# Binder design against an HPt domain-containing protein from Eubacteriales

Target sequence: MGLFEDLKQLDVDVDGGLKRIGGNEGLYKRLLNTFVKAMKAQQISPDFNTSDYEDVKEKAHAIKGTSGNLSITPVFEAYSQIMDLLRAEKPEEANEVLKKIIPVQDEIIACIEKYAE

Starting binder sequence: MALIKEALELMIELLEFMIKQVDKGKNPKEAYKQAKVIYEIFADMGVDEELLEEVKEIIKKFKKDPNEEVKKEAKRVLRKVKAELKKLKKENQ

Predicted complex (target, then binder):
């Protein structure tokens, strides 16, 4: 079972992501590797400071943008919700969403890394 | 910033893609969509604002008319980005 089939099992909209870039499978794979690097560089701790979270907003905005452009739907939806909650000054609720998405995003990352060569 | 090297590499890929599409003379709408996706991925990775604006302007001109002037501009910015990437790799040795 290949990368794209495994990602579809994780609710990644692979067909939508490919459509955004004209069906270019090589480019999509390259950009999925970029997504992994971005996720690791912009990690948000599930115990972030709920009194000072401007850095968290910046990271969440970037993750939302990258996941949306690649049609990584579960991550995009979770970080969209996180952004909405942070903008509404509800950082504790944003943290609850973050705690729920972390195992899901880690599974997607591991899937991409399994095929990275 | 850990992502700056990745962003510069994506900029190179985007600029090379646009140069190739000018040479092919194919559907600029589809090529523009691909260029926009790649740009939006690296735009928030800490790259210098002046470089981001230069690439953004090339994408706009490419959308309007993917001609030899756009290709020449893309080649000029490509050399700039490659030099910046080389400088960063040297500093990290």
């Amino acid at each position: 079972m290949g990368l794209f089939e495994d990602l579809k099992q994780l609710d990644v909209d692979v067909d939508g992501g490919l459509k955004r870039i004209g069906g270019n499978e090589g480019l999509y794979k390259r950009l999925l590797n970029t997504f992994v690097k971005a996720m690791k560089a912009q990690q948000i701790s599930p115990d972030f400071n709920t009194s000072d979270y401007e850095d968290v907003k910046e990271k969440a905005h970037a993750i939302k943008g990258t996941s949306g452009n690649l049609s990584i739907t579960p991550v995009f939806e979770a970080y969209s919700q996180i952004m909405d909650l942070l903008r509404a000054e509800k950082p504790e609720e944003a943290n609850e969403v973050l705690k729920k998405i972390i195992p899901v995003q880690d599974e997607i990352i591991a899937c991409i890394e399994k095929y990275a060569e | 910033m850990a992502l700056i090297k990745e962003a510069l590499e994506l900029m190179i890929e985007l600029l090379e893609f646009m140069i190739k599409q000018v040479d092919k003379g194919k559907n600029p709408k589809e090529a523009y969509k691909q260029a926009k996706v790649i740009y939006e991925i690296f735009a928030d990775m800490g790259v210098d604002e002046e470089l981001l604006e230069e690439v953004k302007e090339i994408i706009k001109k490419f959308k309007k008319d993917p001609n030899e002037e756009v290709k020449k501009e893309a080649k000029r910015v490509l050399r700039k980005v490659k030099a910046e990437l080389k400088k960063l790799k040297k500093e990290n040795q």

Every structure here is a prediction, and every verdict on binding is computed from those structures rather than measured.

## Round 1

What do Glu6Leu in helix 1 and Glu40His in helix 2 do to the starting binder?

Computed binding goes down, so the starting design remains the incumbent. Binder Glu6 forms salt bridges with target Arg30 and Lys37 and a hydrogen bond with target Thr34. Leucine keeps nonpolar contact but can make none of these bonds. Binder position 40 only grazes target Asn69 either way, so losing Glu6 is the likelier cause.

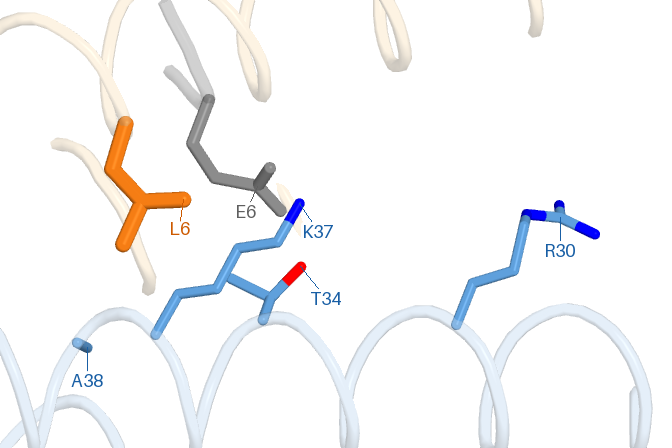
Glu6Leu beside target Arg30, Thr34, Lys37 and Ala38, with the old side chain gray, the new one orange and target residues blue. Each close-up shows one of several predicted models, with close polar atoms joined by dashes; only those that persist from model to model count as bonds in the text.

## Round 2

How does Glu13Asp, in helix 1, fare?

It comes out behind in the prediction. Both acids form a salt bridge with target Arg30, so the contacts do not explain the loss. Aspartate is one carbon shorter and less suited to helices, and either could matter.

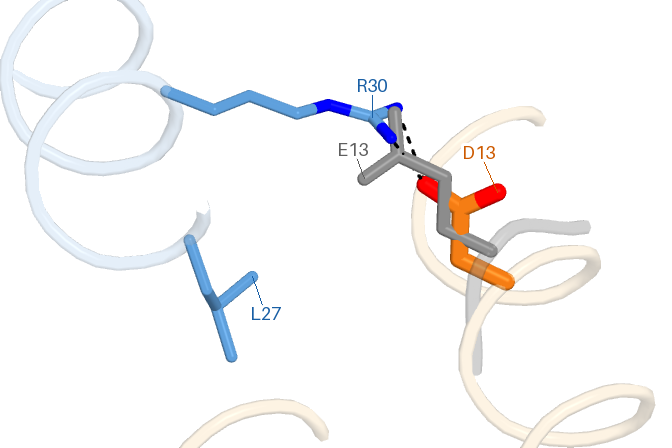
Glu13Asp near target Leu27 and Arg30.

## Round 3

What happens with Glu6Asp in helix 1?

This swap underperforms in silico. Aspartate keeps the salt bridge to target Lys37 but loses target Arg30 and Thr34. Charge alone seems insufficient here: glutamate's extra length probably lets it reach its other partners.

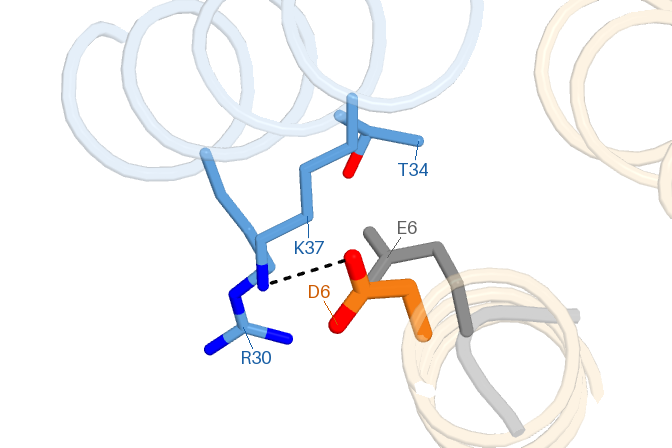
Glu6Asp beside target Arg30, Thr34 and Lys37.

## Round 4

What is the effect of Leu3Ile, near the start of helix 1?

Computed binding drops. Binder Leu3 lies against target Lys37, Ala38, Ala41 and Gln42, whereas isoleucine reaches only the alanines. The two side chains are equal in size, but isoleucine branches nearer the backbone, which may fit this patch less well.

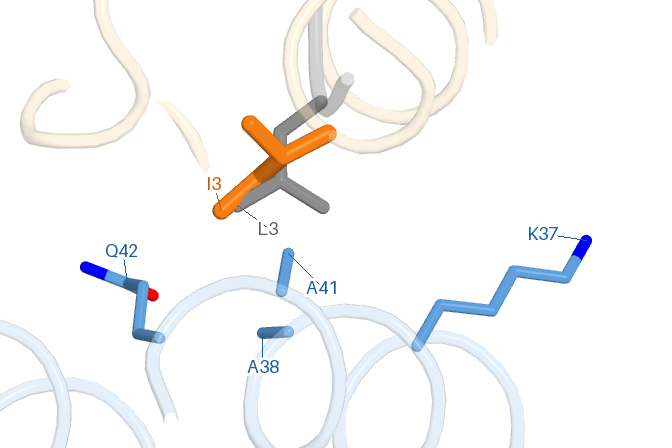
Leu3Ile with target Lys37, Ala38, Ala41 and Gln42.

## Round 5

How do Ala2Gly and Leu3Phe, both in helix 1, compare with the incumbent?

They come out far behind in the prediction. Glycine gives up a faint contact with target Ala41, and phenylalanine misses target Gln42. Binder Glu6 also loses target Thr34, and binder Val37 loses target Ile21, although new contacts form elsewhere. The ring may shift the binder, or glycine may loosen the helix.

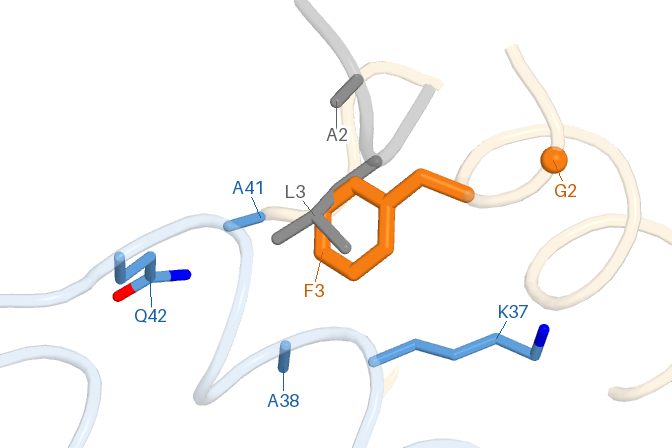
Leu3Phe and Ala2Gly near target Lys37, Ala38, Ala41 and Gln42.

## Round 6

What follows from Ile38Tyr and Asp44Asn in helix 2?

Computed binding goes up, and this design becomes the incumbent. Tyrosine rests against target Leu27, as isoleucine does. Binder Asp44 only skims the target, but the neutral Asn44 sits against target Ala62 and makes a backbone hydrogen bond with target Gln42. Binder Leu10 and Met45 also gain contact with target Leu31 and Thr34, respectively. Removing a charge may allow a closer fit, but neither swap can be credited alone.

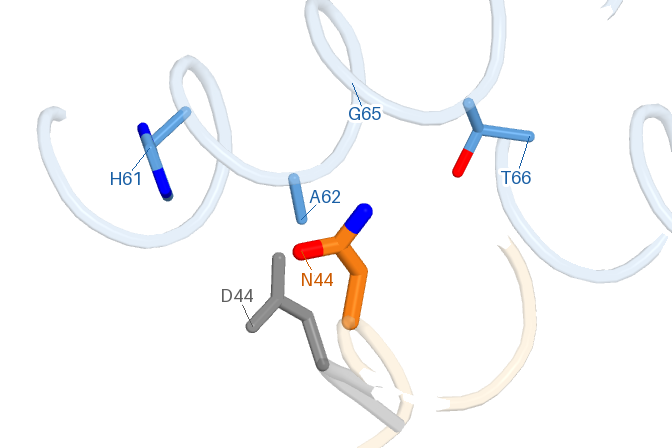
Asp44Asn near target His61, Ala62, Gly65 and Thr66.

## Round 7

What about Glu6Asp in helix 1 together with Glu30Met in helix 2?

The pair is predicted to be very harmful. As in round 3, binder Asp6 keeps target Lys37 but loses target Arg30 and Thr34. Methionine settles against target Gly22, which glutamate only brushes, while binder Gln34 moves its hydrogen bond from target Asn24 to the backbone of target Ile21. The shorter acid probably contributes, but methionine's share is unknown.

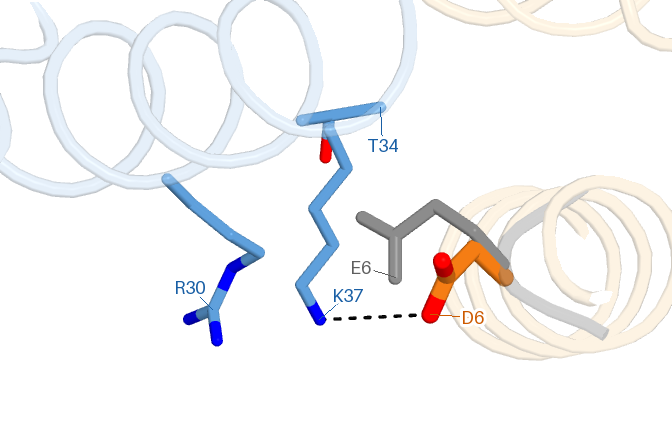
Glu6Asp with target Arg30, Thr34 and Lys37.

## Round 8

Where do Glu6Arg in helix 1 and Gln34Asn in helix 2 leave the design?

Computed binding falls sharply. The complex is too uncertain for new contacts to be read. Arginine would put a positive charge beside target Arg30 and Lys37, plausibly turning attraction into repulsion. Asparagine may also be too short to copy binder Gln34, which touches target Ile21 and Leu27 and bonds to target Asn24.

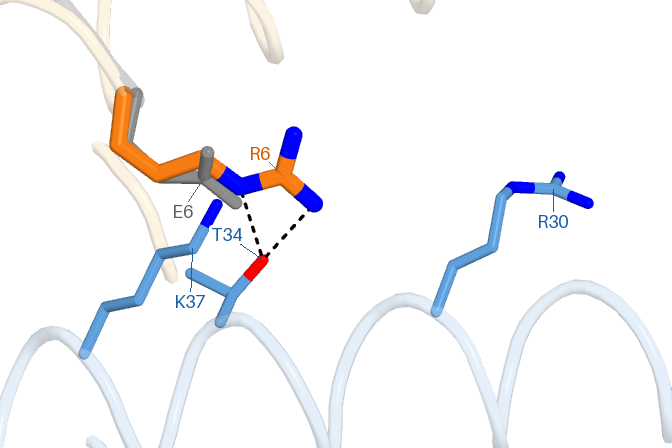
Glu6Arg beside target Arg30, Thr34 and Lys37.

## Round 9

How does Leu3Phe combine with Glu6Arg in helix 1?

The combination underperforms severely in silico, with no reliable placement of the binder. A bulky ring replaces the leucine lying against target Ala38, Ala41 and Gln42, and the charge facing target Arg30 and Lys37 is reversed. Both swaps appear in earlier large predicted losses, though neither is tried alone.

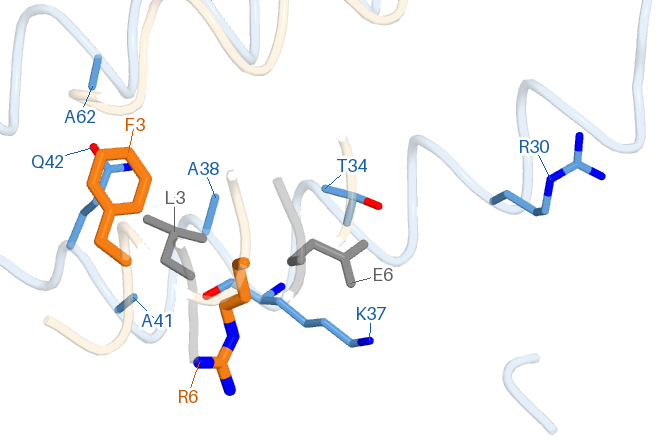
Leu3Phe and Glu6Arg near target Arg30, Thr34, Lys37, Ala38, Ala41 and Gln42.

## Round 10

What do Tyr38Lys and Glu40Lys do in helix 2?

They are predicted to be very harmful, and the binding arrangement becomes uncertain. In the incumbent, binder Tyr38 covers target Leu27, while binder Glu40 just reaches target Asn69. Lysine is a poor substitute for a ring against leucine, and added positive charge may be unwelcome on a surface already bearing arginine and lysine.

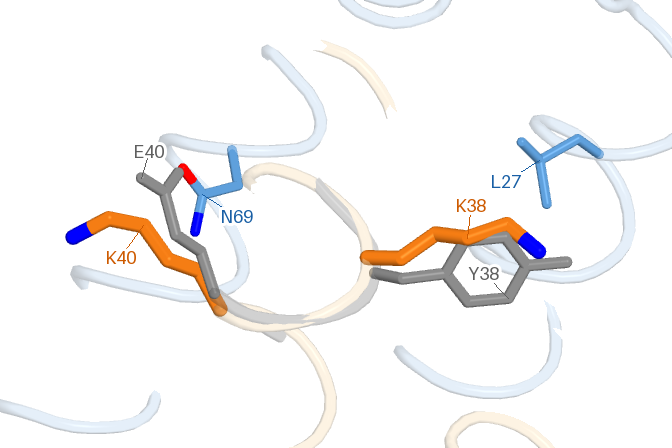
Tyr38Lys and Glu40Lys with target Leu27 and Asn69.

## Round 11

What is the result of Glu6Ser and Leu10Glu in helix 1?

The design comes out far behind in the prediction, with no dependable model of the complex. Serine cannot replace the salt bridges of binder Glu6. Binder Leu10 lies against target Leu31 and Thr34, where glutamate would bring charge into a largely nonpolar contact. Either could account for the loss.

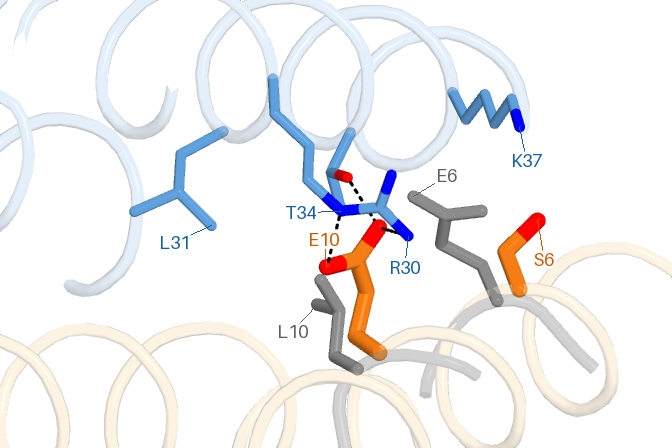
Leu10Glu and Glu6Ser near target Arg30, Leu31, Thr34 and Lys37.

## Round 12

How do Glu40Ile and Ile41Glu, neighbors in helix 2, fare?

Computed binding goes down steeply. The binder's position is unresolved, so only the old contacts offer clues. Binder Ile41 nestles among target Leu31, Asn69 and Leu70, whereas binder Glu40 hardly meets target Asn69. Burying an acid among leucines is the likelier problem, though the pair cannot prove it.

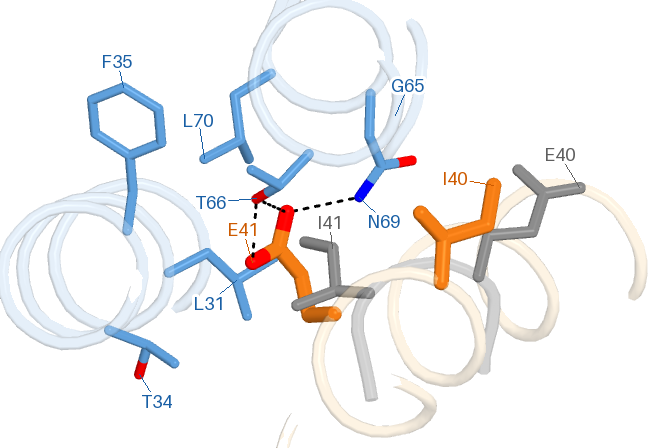
Ile41Glu and Glu40Ile near target Leu31, Thr66, Asn69 and Leu70.

## Round 13

What happens with Val37Trp and Ile41Phe in helix 2?

This pair underperforms badly in silico and yields no trustworthy arrangement. Binder Val37 sits against target Arg20 and Ile21, and binder Ile41 against target Leu31, Asn69 and Leu70. Both replacements are hydrophobic but much larger, so one or both rings may crowd the interface.

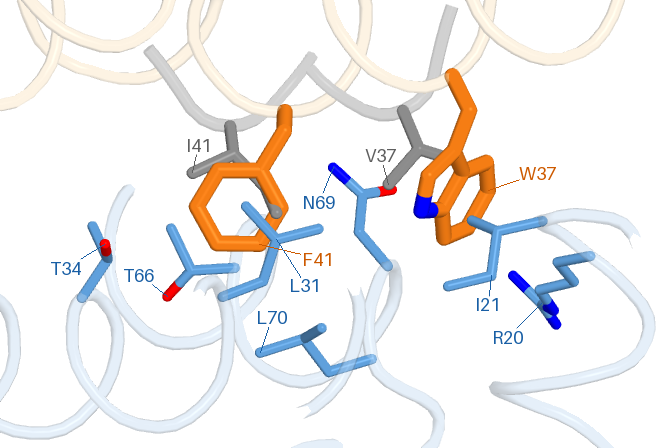
Val37Trp and Ile41Phe near target Arg20, Ile21, Leu31, Asn69 and Leu70.

## Round 14

What is the effect of Gln34Ile in helix 2?

It outperforms the incumbent in silico and takes its place. Isoleucine keeps the contact with target Ile21 but gives up target Leu27 and the hydrogen bond to target Asn24. Elsewhere, binder Ile41 gains target Thr66, while binder Leu10 and Val37 lose target Leu31 and Arg20, respectively. These shifts do not clearly explain the gain. A nonpolar partner may simply suit target Ile21 better, since a polar group must shed water to bind.

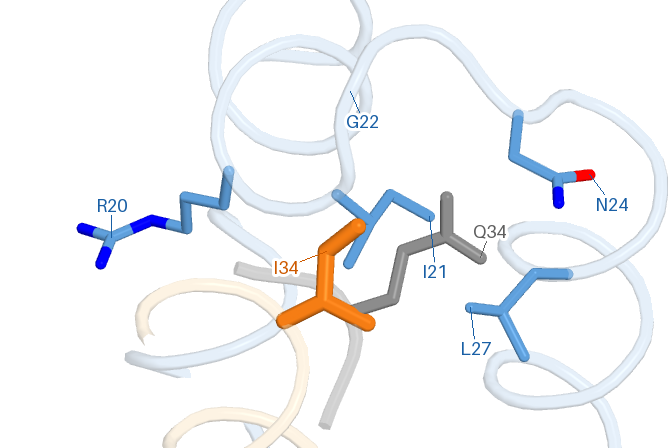
Gln34Ile near target Ile21, Gly22, Asn24 and Leu27.

## Round 15

How does Met45Leu, in the loop after helix 2, compare?

The swap is predicted to be harmful. Binder Met45 rests against target Thr34, but leucine only grazes target Thr34 and Ala38. Binder Leu10 also loses target Thr34, and binder Ile41 loses target Thr66, though binder Val37 regains target Arg20. Methionine's longer, flexible chain probably reaches where leucine cannot.

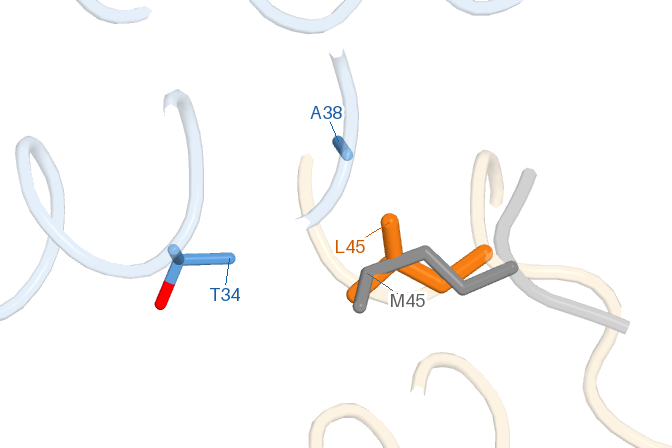
Met45Leu beside target Thr34 and Ala38.

## Round 16

What does Tyr39Lys do in helix 2?

Computed binding holds about level, and the incumbent stays. Neither side chain makes lasting contact with the target, which probably explains why lysine is tolerated here. Binder Ile41 loses target Thr66 at no evident cost, so that contact is unlikely to explain round 14.

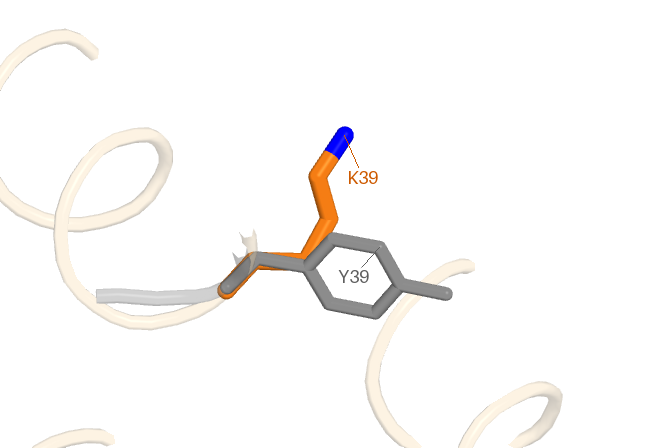
Tyr39Lys, with no target residue close enough to be drawn.

## Round 17

What follows from Val77Ala in helix 4?

It is predicted to be harmless, with no gain to justify keeping it. Neither valine nor alanine engages the target. A smaller side chain could affect the binder's own stability, which this comparison does not settle.

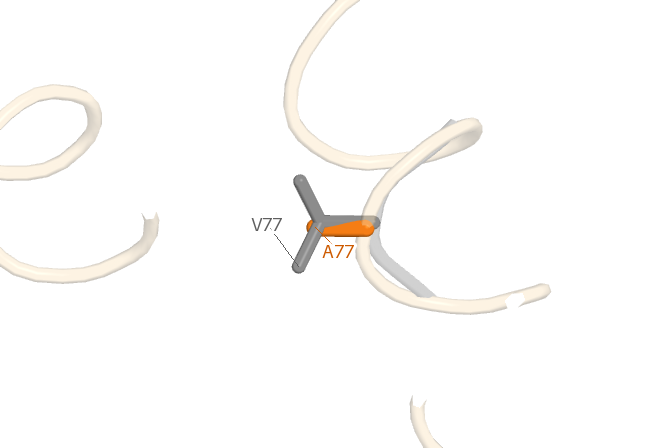
Val77Ala, with no target residue near enough to show.

## Round 18

How does Lys87Glu, in helix 4, fare?

It comes out about even in the prediction and is not kept. The charge reverses at a position with no persistent target contact, which probably explains the small effect. Binder Ile41 again loses target Thr66 without a clear penalty.

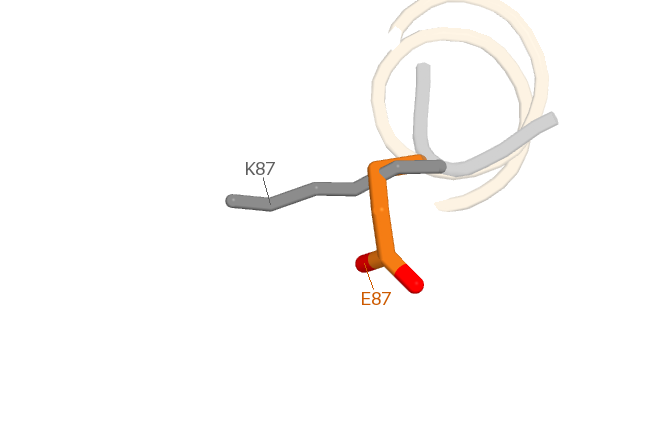
Lys87Glu, with no target residue in drawing range.

## The final design and what the target wants

The best design is the incumbent from round 14, carrying Gln34Ile, Ile38Tyr and Asp44Asn. Its computed binding is far better than that of the start, and its interface is predicted with confidence.

Final binder sequence: MALIKEALELMIELLEFMIKQVDKGKNPKEAYKIAKVYYEIFANMGVDEELLEEVKEIIKKFKKDPNEEVKKEAKRVLRKVKAELKKLKKENQ

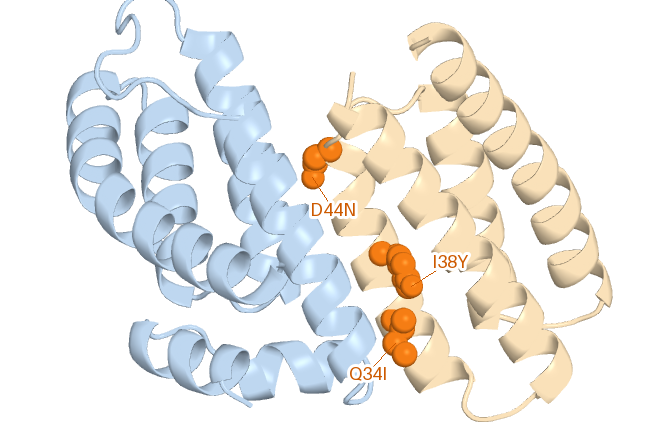
The whole final complex, with the target pale blue, the binder pale orange and side chains that differ from the start as orange spheres.

On binder helix 1, the predictions favor glutamate at positions 6 and 13. Glu6 links target Arg30, Thr34 and Lys37, while Glu13 also pairs with target Arg30. Leucine is preferred at binder position 3, against target Ala38, Ala41 and their neighbors, and binder Leu10 adds nonpolar contact with target Thr34.

On binder helix 2, they favor a hydrophobic face: Ile34 and Val37 against target Ile21, Tyr38 against target Leu27, and Ile41 among target Leu31, Asn69 and Leu70. Binder Asn44 meets target Gln42 and Ala62, though its benefit cannot be separated from that of Tyr38. In the following loop, binder Met45 is preferred to leucine against target Thr34.

The predictions argue against shortening either helix 1 glutamate or putting isoleucine at binder position 3. Paired swaps also suggest, less certainly, avoiding loss or reversal of the charge at binder position 6, charges at 10, 38 and 41, and large rings at 3, 37 and 41. The swaps tried at binder positions 39, 77 and 87, which do not engage the target, leave computed binding essentially unchanged.